A tryptophan on a loop is the landmark of this site on holo-[acyl-carrier-protein] synthase from Bacillota. Beside it lies a patch rich in phenylalanine, edged with charged side chains. Our starting point is a helical minibinder of 87 residues.

Target sequence: MVKGIGIDLIEINRVKEVFLRFPQKFVERIFTEAEQDYIFSHKNLYPYLAVRFAAKEAVMKSLGCGWGEIGFKEIEVIRNDSGKPGVRLSGRALQRAKNLKITEVLISLSHSRNYGIAQAVSQ

Starting binder: SDDDEDETPADRKQRETLEETNIVFLVKFGQLDDPIEKIKLITKFVKIVARVIQEHEDAGGKVTKRNKKLIREMMKEAESKLKKTLQ

Computed backbone of the complex, before any changes:
Amino acid sequence: MVKGIGIDLIEINRVKEVFLRFPQKFVERIFTEAEQDYIFSHKNLYPYLAVRFAAKEAVMKSLGCGWGEIGFKEIEVIRNDSGKPGVRLSGRALQRAKNLKITEVLISLSHSRNYGIAQAVSQ
Amino acid sequence: SDDDEDETPADRKQRETLEETNIVFLVKFGQLDDPIEKIKLITKFVKIVARVIQEHEDAGGKVTKRNKKLIREMMKEAESKLKKTLQ
């Protein structure tokens, strides 16, 4: 049974501008080491960076919480056994999911040249 | 400064939370065009910073000189963005 949904649209170049202002802090504060490894494995990293930021936003919305209530690194975008993107929760994000009887968060990620979009369904 | 040399784990957690908050604010603000939505986000940003300070103090900590400087810079930027949004 679906318990929550979230969608986030993000403009890639505006995320890039913030990244270029704080390159090391951006990645260290927002992304896990595994996420950093994946993002930086791409020659054009910015769509992957932006869409993973959007994914964390979408997941927060699907948990009925927002910025400031849980940490961005507590929502980790992973690759499932199928090779598709998935989500691992930790810390306060995991506790929120447990309190809501959410057992699974599914995501879908997409990007164009200029935009990233992420969708999350908590169930 | 001397305060930067003796950062406790709690002081570091506060600093890292503030840095995350600042980066997230800038990304979210950069996505907005509507002045009303910008104002709402600035308000949320200030409230989150206040909560981060309060949580540290509730745990028995004091805001270090380094973290005071960071907070001051974040509040200056928020004020600048508010003034520009209201023009």
């Amino acid at each position: 049974m679906v318990k929550g949904i979230g969608i986030d649209l993000i403009e890639i170049n505006r995320v890039k501008e913030v990244f270029l202002r704080f390159p090391q802090k951006f990645v260290e504060r927002i992304f896990t080491e595994a996420e950093q490894d994946y993002i930086f494995s791409h020659k054009n990293l910015y769509p992957y960076l932006a869409v993973r930021f959007a994914a964390k936003e979408a997941v927060m919305k699907s948990l009925g919480c927002g910025w400031g209530e849980i940490g961005f690194k507590e929502i980790e975008v992973i690759r499932n056994d199928s090779g598709k993107p998935g989500v691992r929760l930790s810390g306060r994000a995991l506790q929120r999911a447990k309190n809501l009887k959410i057992t699974e968060v599914l995501i879908s990620l997409s990007h164009s040249r200029n935009y990233g979009i992420a969708q999350a369904v908590s169930q | 400064s001397d305060d930067d040399e003796d950062e406790t784990p709690a002081d570091r957690k506060q600093r890292e939370t503030l840095e995350e908050t600042n980066i997230v604010f800038l990304v979210k603000f950069g996505q907005l065009d509507d002045p009303i939505e910008k104002i709402k986000l600035i308000t949320k940003f200030v409230k989150i910073v206040a909560r981060v300070i309060q949580e540290h103090e509730d745990a028995g900590g004091k805001v270090t000189k380094r973290n005071k400087k960071l907070i001051r810079e974040m509040m200056k930027e928020a004020e600048s963005k508010l003034k520009k949004t209201l023009q």

The binder's first helix lies across the patch and joins the second in surrounding that tryptophan, target Trp67. The third helix reaches target Arg21. All structures and outcomes here are computed predictions, and none has been checked at the bench.

## Design 1: Glu16Leu/Val27Trp

In the binder's first helix, Glu16 forms a salt bridge with target Arg29, while Val27 nestles against target Val18, Phe26 and Phe53. Against the target, this variant is predicted to perform far worse than the starting binder, which remains the working design. No reliable bound arrangement emerges. Lost charge pairing and added bulk could both contribute.

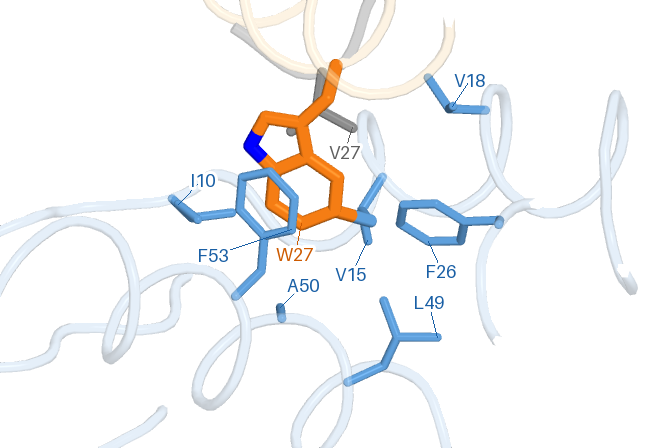
Val27Trp, old side chain in gray and new in orange, with target residues including Val18, Phe26 and Phe53 in blue. In every panel, a dashed line is a polar contact in that particular model; some don't hold up in repeat predictions, and the text doesn't count them.

## Design 2: Ile48Asp

Binder Ile48, in the second helix, rests against target Trp67 and Gly68. Judged against the working design, Ile48Asp confers greatly diminished predicted binding. Its placement is uncertain, but a carboxylate is probably a poor substitute for hydrocarbon beside the tryptophan ring.

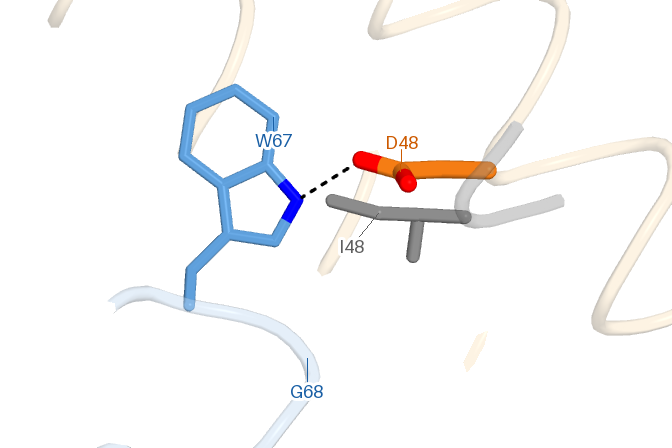
Ile48Asp beside target Trp67 and Gly68.

## Design 3: Glu20Ala

Glu20, in the binder's first helix, hydrogen-bonds to the backbone of target Phe72. The Glu20Ala variant, set against the working design, is modelled as a roughly equivalent binder and is not kept. Alanine only grazes target Arg29 and Ile30, so the hydrogen bond appears dispensable.

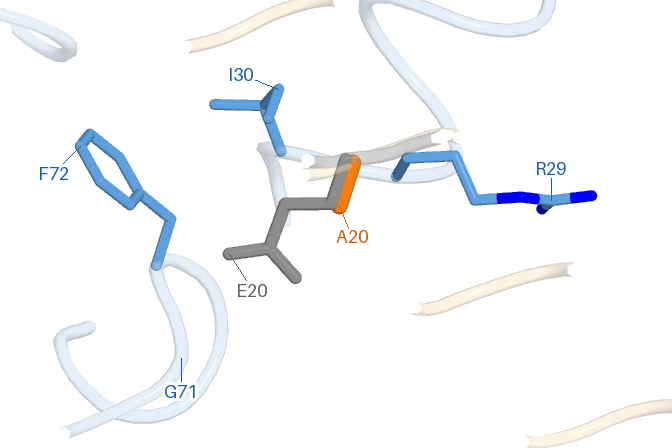
Glu20Ala with target Arg29, Ile30, Gly71 and Phe72.

## Design 4: Val27Trp

This time binder Val27, against target Val18, Phe26 and Phe53, changes alone. The variant is predicted to be a weaker binder than the working design. No dependable contacts can be assigned, though tryptophan may be too large for the space. The steeper fall in design 1 suggests that Glu16Leu adds its own cost there.

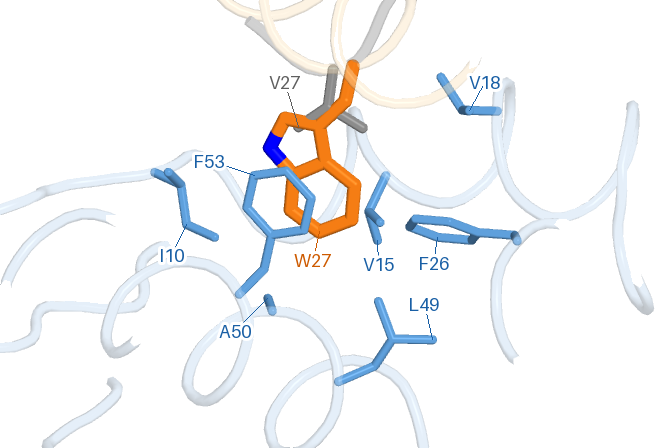
Val27Trp among target residues including Val18, Phe26 and Phe53.

## Design 5: Val27Phe/Gln31Tyr

Binder Val27 sits in the hydrophobic patch, and one turn along, Gln31 touches target Ile10 and Glu11, hydrogen-bonding to the latter's backbone. In the predictions, this pair performs far worse than the working design. The binder finds no convincing position. Crowding or a lost hydrogen bond could be responsible, and the swaps cannot be separated.

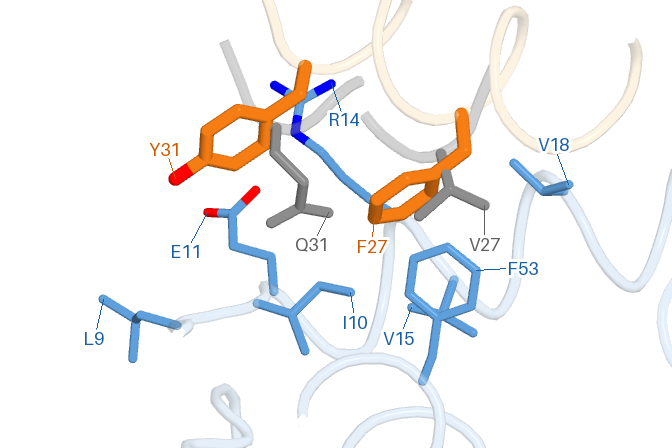
Val27Phe/Gln31Tyr with target residues including Ile10, Glu11, Val18 and Phe53.

## Design 6: Val24Ile

Val24, in the binder's first helix, meets three target rings: Phe53, Trp67 and Phe72. Val24Ile confers essentially no change in predicted binding relative to the working design and is set aside. Isoleucine keeps all three contacts and adds target Ile30, so there seems to be room for an extra carbon but little reward.

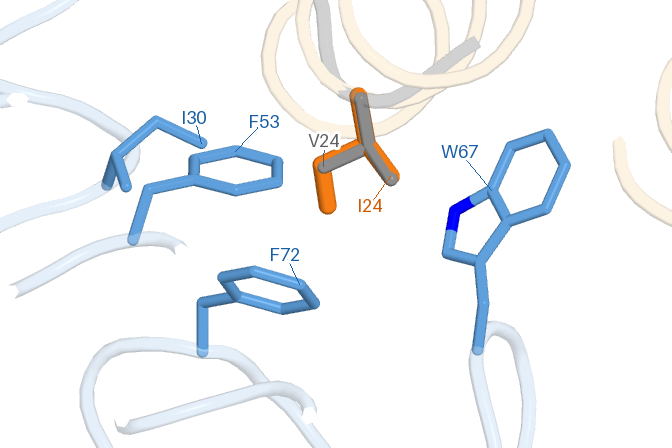
Val24Ile with target Ile30, Phe53, Trp67 and Phe72.

## Design 7: Asn22Tyr/Val27Phe

On the binder's first helix, Asn22 only brushes target Phe22, whereas Val27 sits against target Val18, Phe26 and Phe53. Set against the working design, this variant is expected to be a much weaker binder. Its contacts are unresolved. Neither swap is isolated, but the recurring ring at position 27 makes crowding a likely factor.

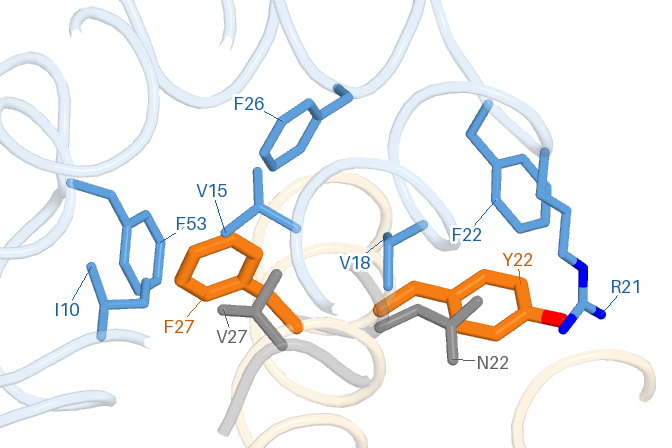
Asn22Tyr/Val27Phe with target residues including Val18, Phe22, Phe26 and Phe53.

## Design 8: Leu26Tyr

Leu26, in the binder's first helix, leans on target Val18 and Phe22. The Leu26Tyr variant is little different from the working design in computed binding and is not kept. Tyrosine retains both contacts and hydrogen-bonds to target Arg21. That arginine loses its salbridge partner, binder Glu77, and now lies near the like charge of binder Lys81, so gains and losses may cancel.

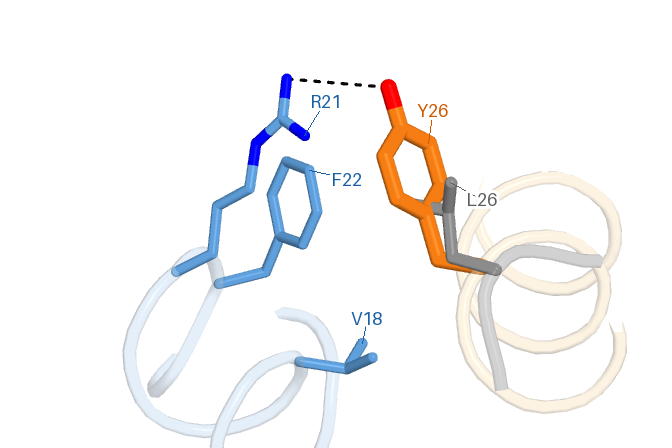
Leu26Tyr beside target Val18, Arg21 and Phe22.

## Design 9: Ile48Ala

This swap trims the binder isoleucine that covers target Trp67 and Gly68. The variant is predicted to perform worse than the working design. No trustworthy complex results. Since alanine and aspartate both lose ground, isoleucine's nonpolar bulk probably matters, with charge an additional penalty.

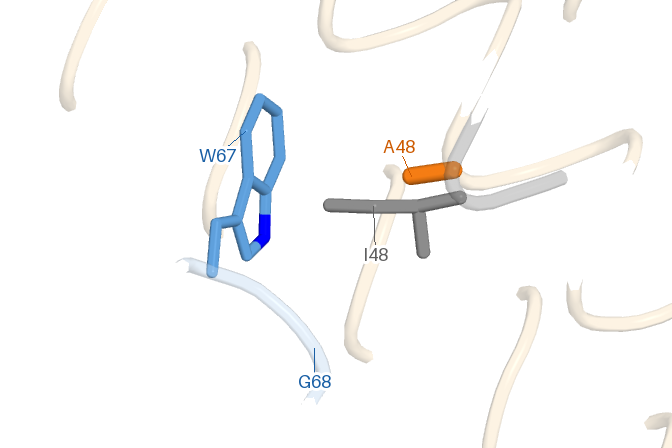
Ile48Ala beside target Trp67 and Gly68.

## Design 10: Glu57Leu

The binder's own Glu57, in the second helix, makes no lasting contact with the target. Judged against the working design, Glu57Leu confers greatly improved predicted binding and is carried forward. Leucine makes no lasting contact either, so the interface does not explain the gain. An effect on the binder's fold is one possibility.

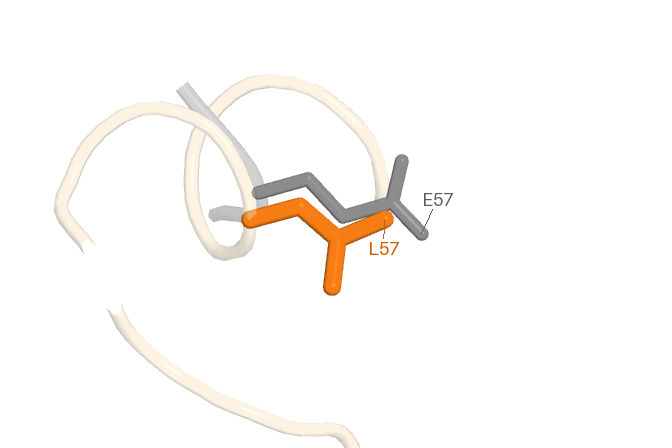
Glu57Leu on the binder, with no target residue near enough to draw.

## Design 11: Glu20Ile/Leu26Trp

Binder Glu20 touches target Phe72 and hydrogen-bonds to its backbone, while binder Leu26 meets target Val18 and Phe22. This variant is modelled as a far weaker binder than the new working design. Isoleucine contacts target Arg29 instead of Phe72. Tryptophan keeps leucine's contacts and adds target Arg21, whose salt bridge to binder Glu77 disappears. Designs 3 and 8 tolerate these polar losses separately, so the cost may lie in combining them or in the new side chains' shapes.

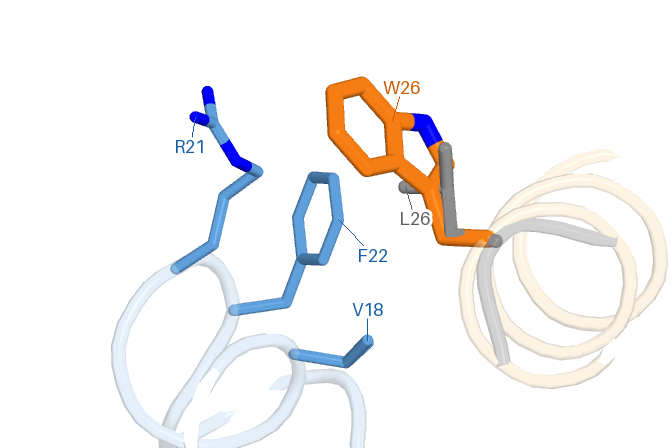
Leu26Trp beside target Val18, Arg21 and Phe22.

## Design 12: Phe25Tyr/Val27Trp

In the binder's first helix, Phe25 lies against target Trp67, and Val27 against target Val18, Phe26 and Phe53. The variant is predicted to be a much weaker binder than the working design. Tyrosine stays on Trp67. The new tryptophan loses target Val18 but adds target Ile10, Val15, Leu49 and Ala50. Touching more residues need not mean fitting better, and excess bulk is again the likely problem.

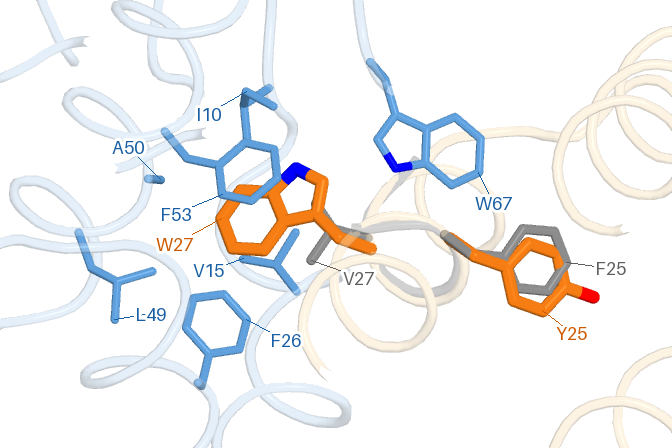
Phe25Tyr/Val27Trp with target residues including Ile10, Phe26, Phe53 and Trp67.

## Design 13: Phe45Tyr

Binder Phe45 meets target Trp67 from the second helix. Against the target, Phe45Tyr is expected to perform on par with the working design and is not adopted. Tyrosine preserves the contact, suggesting that the hydroxyl neither helps nor hinders.

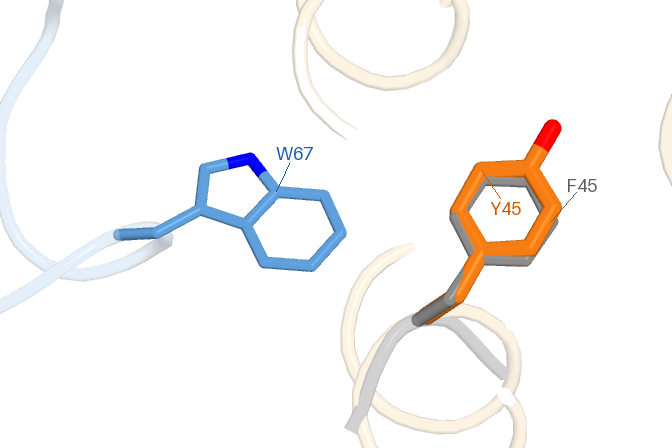
Phe45Tyr beside target Trp67.

## Design 14: Thr43Ile

Thr43, in the binder's second helix, has no consistent partner on the target. Thr43Ile confers improved predicted binding over the working design and becomes part of it. Isoleucine has no such partner either, leaving the gain unexplained by contacts. It may suit the helix or the binder's internal packing better.

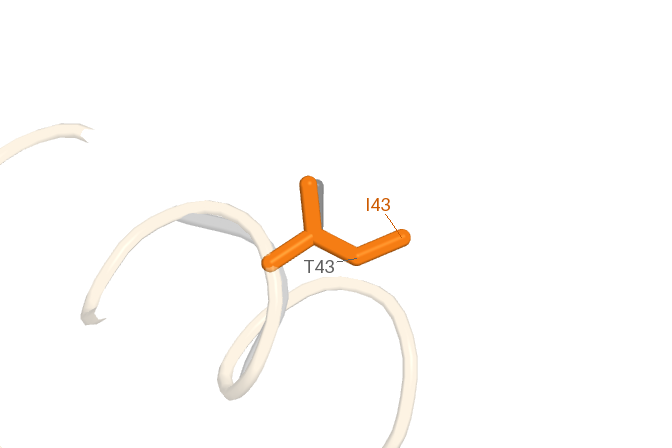
Thr43Ile on the binder, with no target residue near enough to draw.

## Design 15: Phe25Tyr/Glu79Lys

Binder Phe25 touches target Trp67, while Glu79, in the binder's third helix, has no stable target contact. Set against the working design, this variant is predicted to be a far stronger binder, and both swaps are kept. Tyrosine still touches Trp67, and lysine gains no stable contact. The contacts offer no explanation, and neither swap can take the credit alone.

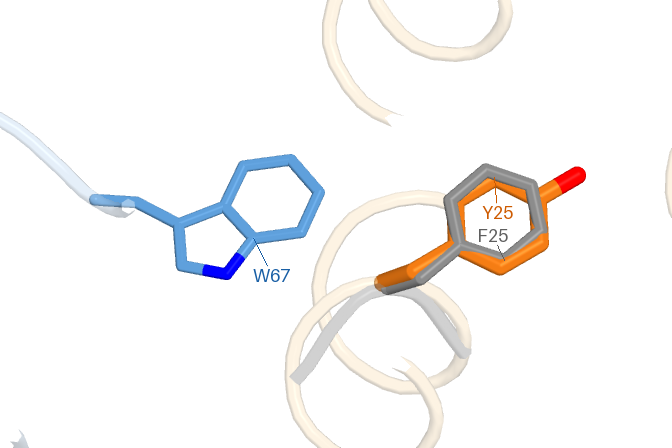
Phe25Tyr beside target Trp67.

## Design 16: Glu19Arg

Glu19, in the binder's first helix, forms salt bridges with target Lys25 and Arg29. The Glu19Arg variant is computed to be a far weaker binder than the working design. Both bridges vanish, and arginine sits near two positive side chains. Turning attraction into repulsion is the likely cause.

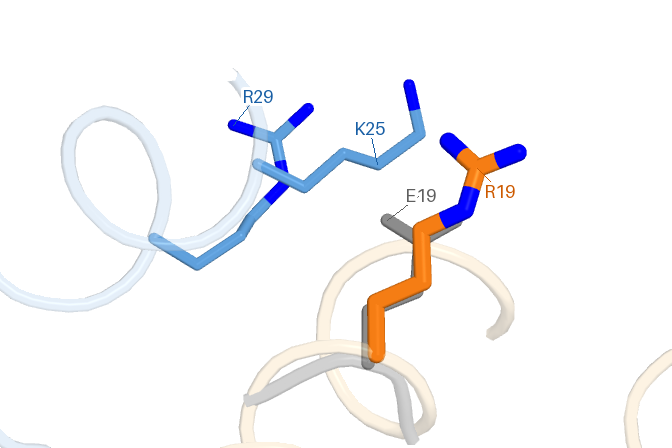
Glu19Arg beside target Lys25 and Arg29.

## Design 17: Val24Ile

This swap returns in the updated binder, where Val24 still meets target Phe53, Trp67 and Phe72. It is predicted to perform about as well as the working design, and valine stays. Isoleucine again reaches target Ile30. Binder Lys44 gains a hydrogen bond to the backbone of target Trp67, while binder Ile23 loses touch with target Arg29, apparently to little net effect.

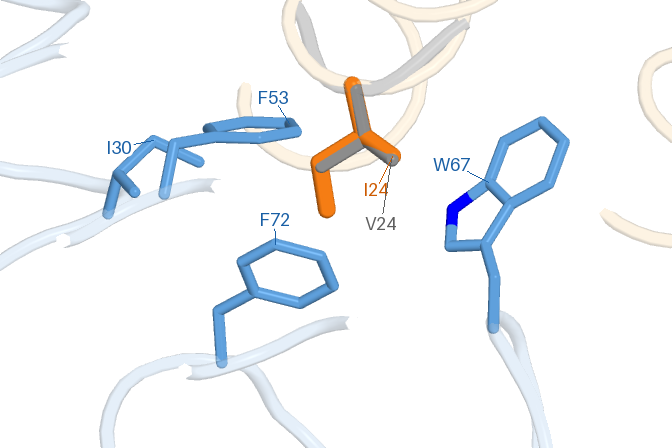
Val24Ile with target Ile30, Phe53, Trp67 and Phe72.

## Design 18: Thr21Leu/Lys28Phe

Both of these first-helix binder residues touch target Trp67, and Lys28 also forms a salt bridge with the target's Glu57. Judged against the working design, the pair confers no real change in predicted binding and is left out. Both replacements stay on Trp67, and phenylalanine lies against target Phe53 and Glu57. Added nonpolar packing may offset the lost bridge.

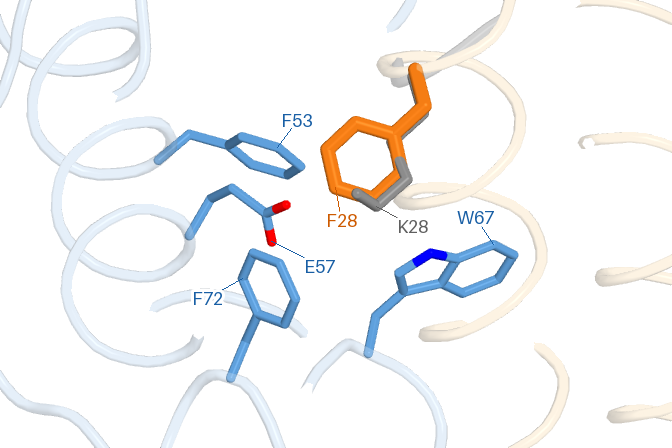
Lys28Phe with target Phe53, Glu57, Trp67 and Phe72.

## Design 19: Glu19Ser/Glu77Gln

Binder Glu19 pairs with target Lys25 and Arg29, and binder Glu77, in the third helix, with target Arg21. Set against the working design, this variant is modelled as a much weaker binder. Serine touches only Arg29, glutamine scarcely reaches Arg21, and their salt bridges are gone. Lost charge pairing probably explains the drop, though each swap's share is unknown.

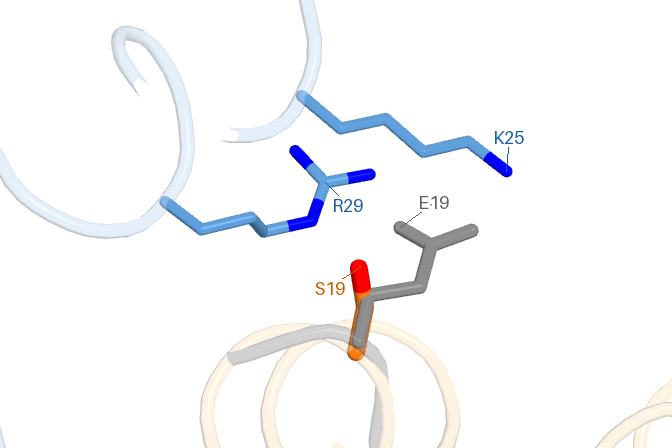
Glu19Ser beside target Lys25 and Arg29.

## What this target wants

The best overall is design 15, which carries Phe25Tyr/Thr43Ile/Glu57Leu/Glu79Lys. It is predicted to bind far better than the start, with a confidently modelled interface.

Final binder: SDDDEDETPADRKQRETLEETNIVYLVKFGQLDDPIEKIKLIIKFVKIVARVIQEHLDAGGKVTKRNKKLIREMMKEAKSKLKKTLQ

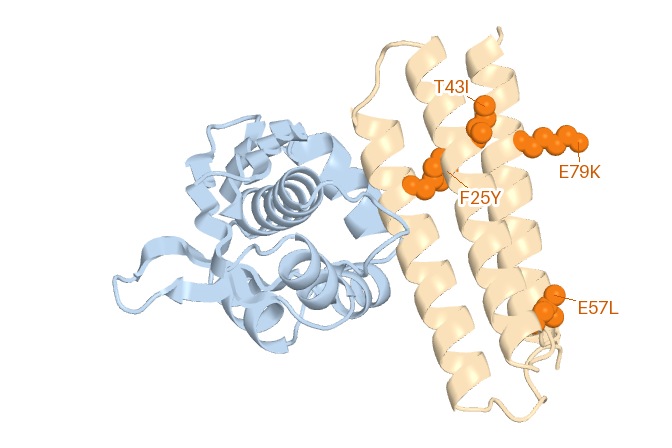
The final complex, with the target in pale blue, the binder in pale orange and the side chains that differ from the start as orange spheres.

The predictions favor a largely nonpolar collar around target Trp67, built from binder positions 21, 24, 25, 28, 41, 44, 45 and 48. Isoleucine is preferred to alanine or aspartate at 48. Position 24 accepts valine or isoleucine, 45 accepts phenylalanine or tyrosine, and the best design has tyrosine at 25. Binder Ile23, Leu26 and Val27 cover the neighboring hydrophobic patch, where 27 appears to need a compact side chain: every design with a ring there loses predicted binding.

At the rim, the predictions favor a negative charge at binder position 19, facing target Lys25 and Arg29, while the polar contacts of binder Glu20 and Lys28 look more negotiable. They also reward leucine at binder position 57 and isoleucine at 43, so residues outside the interface deserve attention. The changes they argue against are aromatic bulk at 27, a small or acidic side chain at 48, and reversing, or probably even removing, the charge at 19.